# Shaping a minibinder for a single-stranded DNA-binding protein

The target, single-stranded DNA-binding protein from Cyanophyceae: MNNVMIIGHLGGDPEVKYFESGACTSRMLVYLNERYMKNGERQESTHRIPVEVWGKSAEYVANYLRQGSHVAVMGSLTEARWTDQATGENRSRLMVKALRVDNLTPKAGDQANDDNDGYEDEEF

The starting minibinder, 64 residues long: GNDNLSPMELALFLIKTYKRSVRAGKSKRETMRTLRRIIERQKNLSREEKEMMMEVARYLVPIQ

Backbone model:
């Protein structure tokens, strides 16, 4: 079983990519701020989690999410591997392959108003 | 019911509850109180597990 959930904010606008096959992917960087105590003092650490999503969710992410968007991501850990073209070295990076991306950012007029079309409800 | 959720089911339920609370125009304080009550109601979670689930609520309703 390989399942993770993270909640945070986008560090920049999602980067969308279309392939010749018609496949679509969006990549985003989710910032997590962790607060903790060290030697009796408040500390803060920022984690930057790369996330990739495919298909209709990728199009949604590209169209509706921006830098600063508040999101919940559910998916699996995967290892991206590549060769660094500048050095020739093999590189790897853990990332989240998203199954679900929920937009938690409040919308203008978002109060007692059921603005509930199917596309806007991918948050479930 | 909703007082015997697994940690993953509870996380999803907290996210859903947060969205409803925001859609209803509730304050951050009122929303956090609701999320905390849901967590504390869980009969199958230890004190330590409930404290871990409070981190989900803190990420949903960020402290300023």

The site spans target strands and adjoining loops, mixing nonpolar M5, I7, M74, L104 and P106 with polar H70, R100 and D102. The binder meets it with helices 1 and 3 and its final loop. All structures here are modeled, so every effect on binding is a prediction, not a measurement.

Each candidate is compared with the parent sequence, the best design so far. Replacements always refer to binder residues.

## Helix 3 and the final loop

What does P62G do in the final loop?

Prediction: It is expected to impair binding. The proline rests against target H70, whereas the glycine candidate cannot be placed reliably on the target. Losing the ring may cost both contact and loop stiffness.

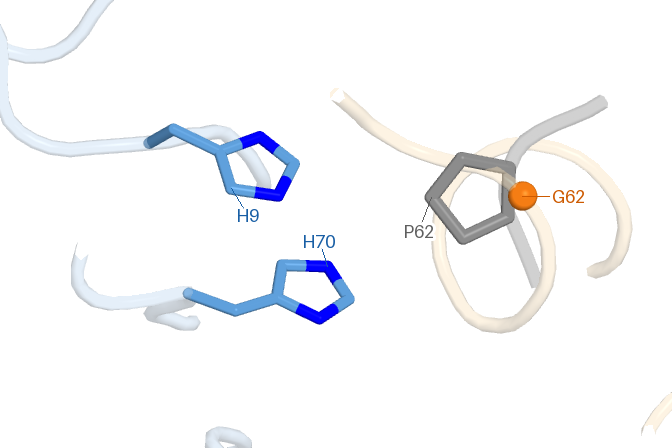
P62G near target H9 and H70, with the old residue gray, the new one orange and target residues blue. Throughout, dashed lines are the polar contacts of just the one model drawn; some don't hold up in repeat predictions, and the text doesn't count them.

How does T17V+Y59L, in helices 1 and 3, fare?

Prediction: Computed affinity is higher, and this becomes the parent sequence. Binder V17 meets target Y119, where threonine had no lasting partner. L59 retains tyrosine's contact with target I7 and backbone hydrogen bond to H70, but gives up L32 and N33. The binder shifts: M8 reaches target M5, L12 reaches R100, and Y18 hydrogen-bonds to the backbone of L104, which K19 leaves. Neither replacement can be credited alone.

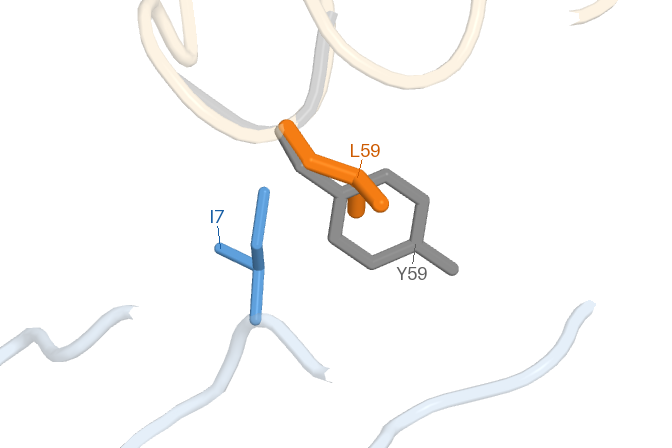
Y59L beside target I7.

Does swapping isomers with L60I in helix 3 matter?

Prediction: Modeled binding is stronger, and the replacement carries forward. Leucine touches target I7 and L104, while isoleucine, in an adjusted pose, touches only I7. Branching nearer the backbone may fit better, though the contacts alone do not explain the gain.

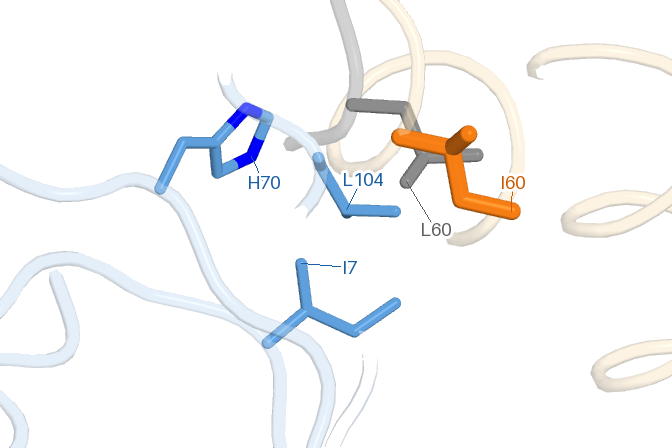
L60I with target I7, H70 and L104.

## Helix 1 and its neighbors

What follows from K19L in helix 1?

Prediction: Expected affinity is much lower. Lysine lies against target D102 and forms a salt bridge with it. Leucine cannot pair with that negative charge, which may be why the candidate finds no dependable binding position.

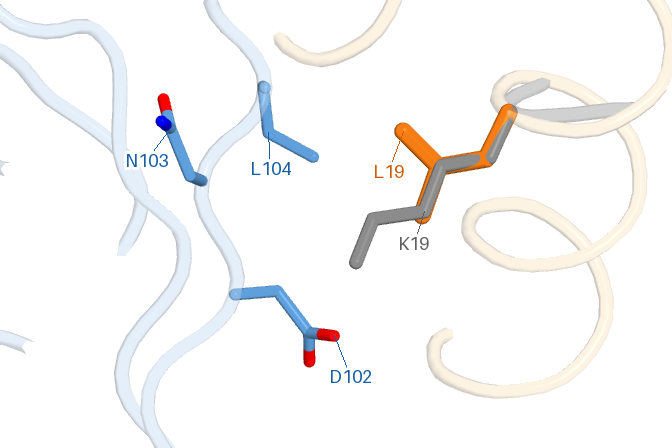
K19L near target D102, N103 and L104.

What happens with L12H, earlier in that helix?

Prediction: Binding is computed to be weaker. Leucine contacts target M5 and R100. Histidine adds a hydrogen bond to R100 but loses M5, and the altered pose brings binder K19 near the similarly charged R100. The new bond apparently fails to offset repulsion and lost nonpolar contact.

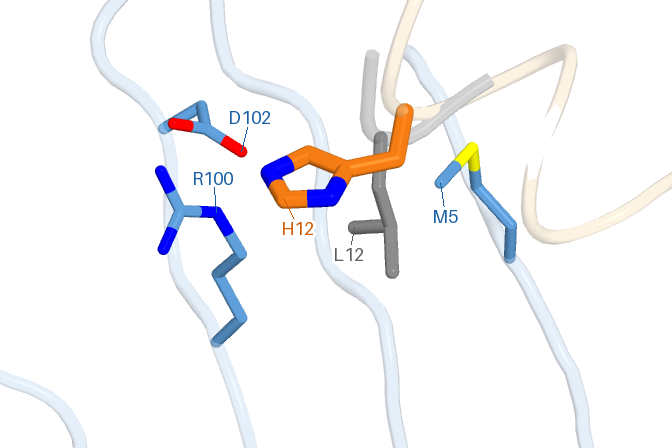
L12H with target M5, R100 and D102.

How does helix 1 respond to I15L+Y18I?

Prediction: The pair is expected to impair binding severely. In the parent sequence, I15 sits against target M5 and D102, while Y18 covers L104 and hydrogen-bonds to its backbone. The candidate's placement is uncertain. Altered branching, loss of the tyrosine ring and hydroxyl, or both could be responsible.

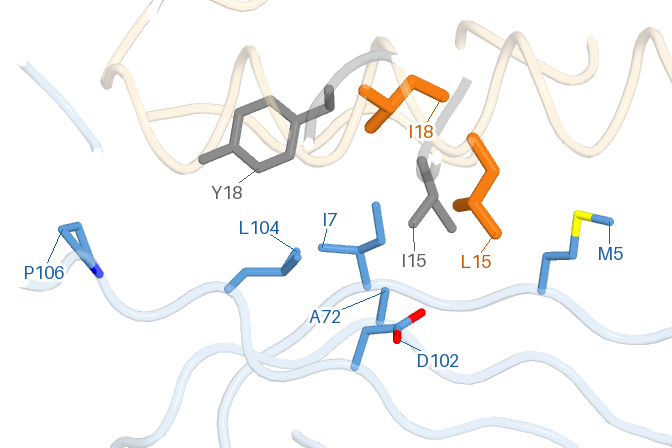
I15L+Y18I among target M5, I7, A72, D102, L104 and P106.

What about R29W in helix 2?

Prediction: Modeled affinity is about the same, so the parent sequence stays. The binder moves, but neither arginine nor the bulky tryptophan holds a consistent contact with the target.

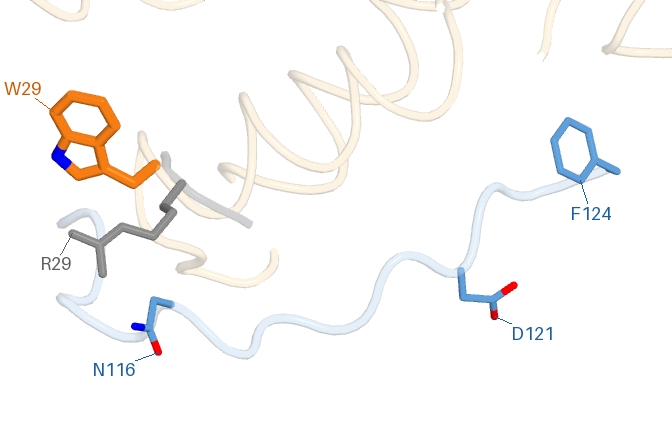
R29W with target N116, D121 and F124.

Back in helix 1, what is the effect of M8F?

Prediction: Computed binding is weaker. Methionine nestles against target V4, M5 and M74. Phenylalanine keeps the latter two but trades V4 for N3 as the pose changes. A flexible chain may follow this surface better than a rigid ring.

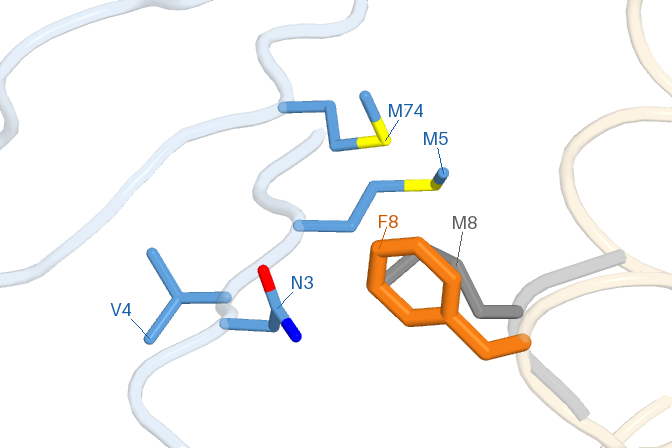
M8F beside target N3, V4, M5 and M74.

Where does Y18R+I60A, spanning helices 1 and 3, lead?

Prediction: Affinity is predicted to be far lower. Binder Y18 and I60 engage target L104 and I7 respectively, and without them no reliable arrangement emerges. Arginine would put charge beside a leucine, and alanine may be too short for I7, but their effects cannot be separated.

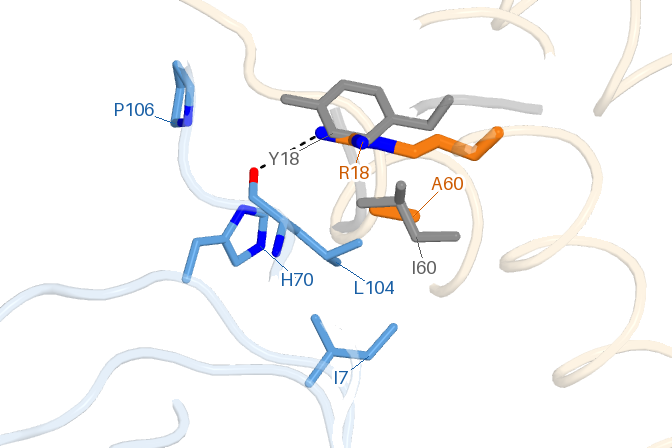
Y18R+I60A with target I7, H70, L104 and P106.

## Helices 2 and 3 and the terminal loops

What does R58N change in helix 3?

Prediction: Expected binding is essentially unchanged, and R58 stays. Although adjacent to binder L59, neither side chain engages the target steadily, so this positive charge seems dispensable.

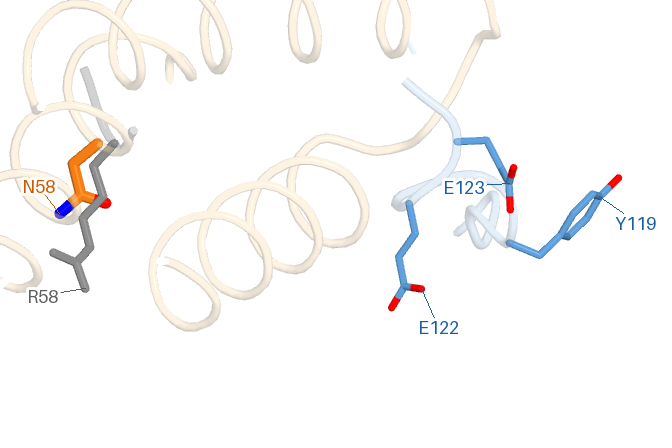
R58N with target Y119, E122 and E123.

How does K28R in helix 2 compare?

Prediction: Computed affinity is similar, and K28 is retained. The replacement preserves the charge, and despite a shift in pose the position remains without a regular target partner.

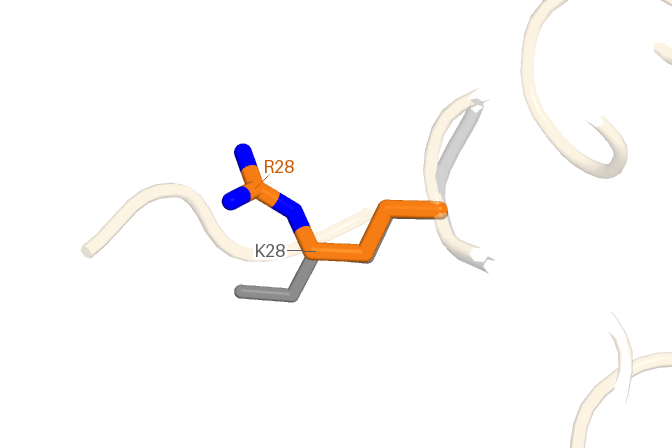
K28R, with no target residue near enough to draw.

What comes of R36H+I63L, in helix 2 and the final loop?

Prediction: Modeled binding holds about level, and the pair is not adopted. Neither position makes lasting contact before or after. The repositioned binder brings L12 against target M74, without evident benefit.

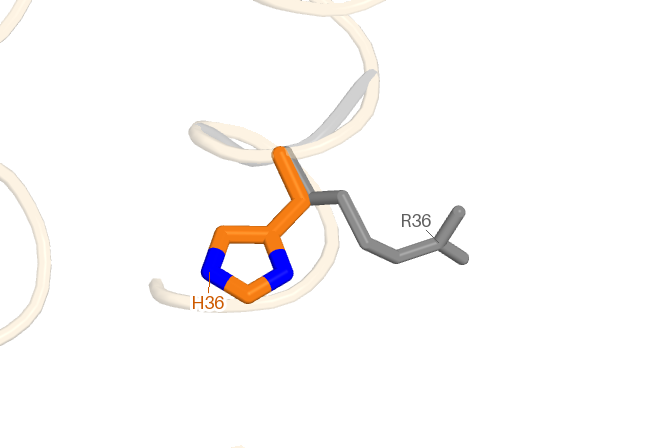
R36H, with no target residue within drawing range.

Does N2L in the opening loop make a difference?

Prediction: Expected affinity hardly changes, so N2 remains. Like asparagine, leucine finds no stable target contact, suggesting that added hydrophobicity offers little without a surface to cover.

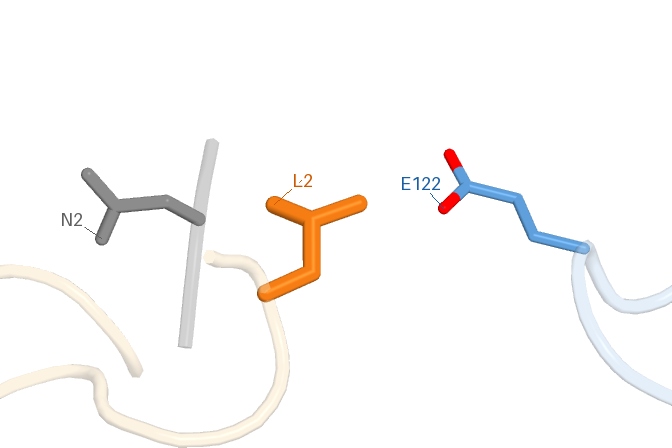
N2L with target E122.

And Q64N, at the other end of the chain?

Prediction: Binding is predicted to be comparable, and Q64 is kept. The pose moves, but neither amide side chain contacts the target persistently in this comparison.

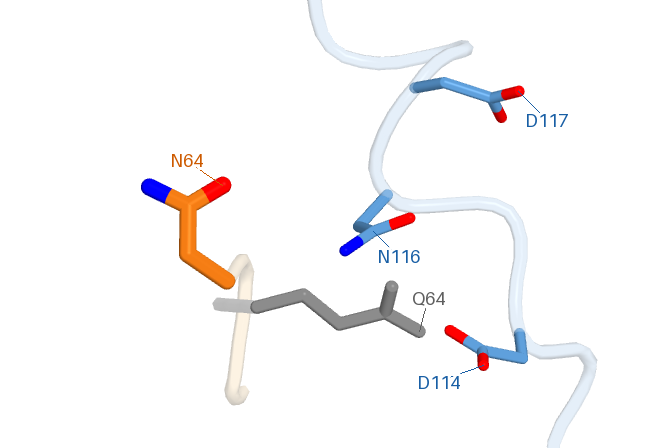
Q64N with target D114, N116 and D117.

What does P62G do in the final loop of the current parent sequence?

Prediction: It is now expected to improve binding, and it carries forward. Proline leans on target H70, whereas glycine only grazes it in a shifted pose. The same replacement was unfavorable before T17V, Y59L and L60I arrived, so its effect depends on context. Perhaps a looser loop lets the altered helix 3 settle better.

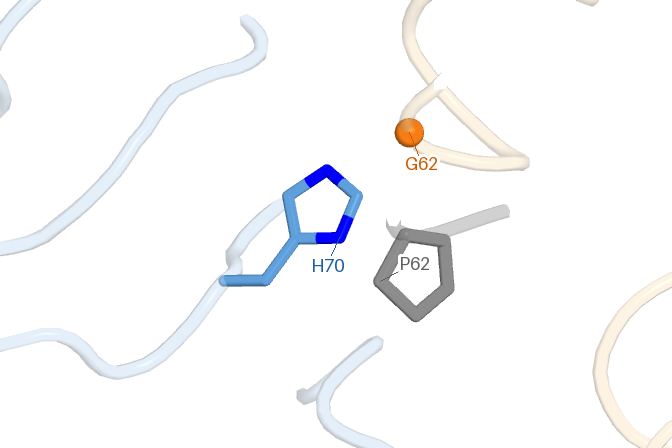
P62G beside target H70.

## The helices facing the target strands

How does I60K fare in helix 3?

Prediction: Modeled binding is much weaker. Isoleucine presses against target I7, while the lysine candidate has no well-defined placement. A charged group is probably costly against this nonpolar patch.

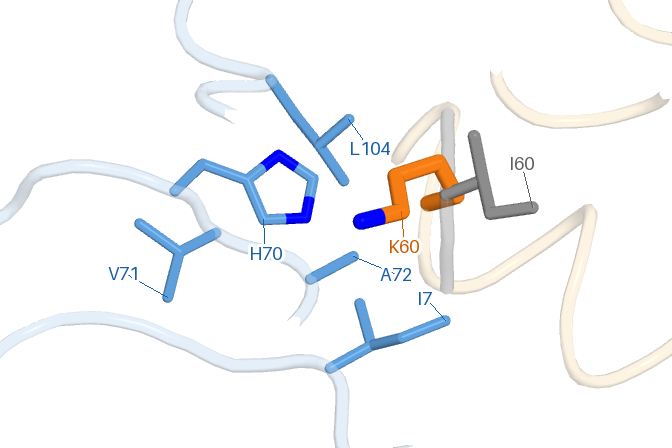
I60K near target I7, H70, V71, A72 and L104.

What results from K19Y in helix 1?

Prediction: Computed affinity is far lower. Tyrosine cannot reproduce lysine's salt bridge to target D102, and no trustworthy pose appears. Together with K19L, this suggests that the position needs positive charge more than bulk.

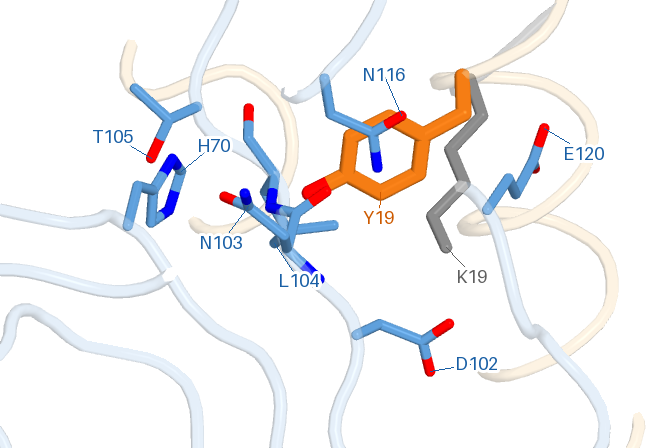
K19Y near target H70, D102, N103 and L104.

What is the effect of I15M, one turn away?

Prediction: It is expected to impair binding sharply. Methionine keeps isoleucine's contacts with target M5 and D102 and adds A72 and L104, but the binder shifts and K19 approaches positively charged target R100. The longer chain may disturb the fit even while touching more residues.

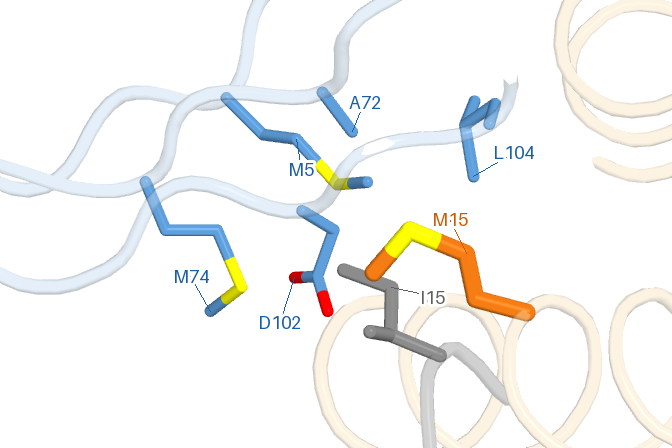
I15M among target M5, A72, M74, D102 and L104.

## The whole interface

The best design carries T17V+Y59L+L60I+P62G. Its predicted binding is much stronger than the starting design's, and its interface is modeled with confidence.

Its sequence: GNDNLSPMELALFLIKVYKRSVRAGKSKRETMRTLRRIIERQKNLSREEKEMMMEVARLIVGIQ

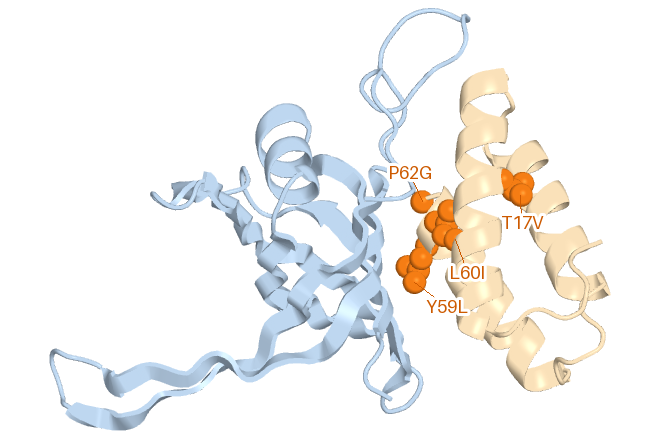
The final complex, with the target pale blue, the binder pale orange and side chains that differ from the start as orange spheres.

The predictions favor a largely nonpolar face on binder helix 1: flexible M8 against target V4, M5 and M74, with A11, L12 and branched I15 gathered around M5. Further along, they favor positive K19 opposite target D102, alongside Y18 on L104 and V22 on P106, although the evidence for tyrosine comes only from paired replacements.

On helix 3, they favor aliphatic L59 and I60 against target I7, with the backbone of L59 bonded to H70. Glycine is preferred at binder position 62 only in the design carrying the earlier replacements. Binder Q64 touches target R35 in the final model, yet shortening it earlier makes little difference.

The predictions argue against removing the charge at binder position 19, adding one at 60, or placing phenylalanine at 8, histidine at 12 or methionine at 15. Matching shape and charge appears to matter more than adding contacts.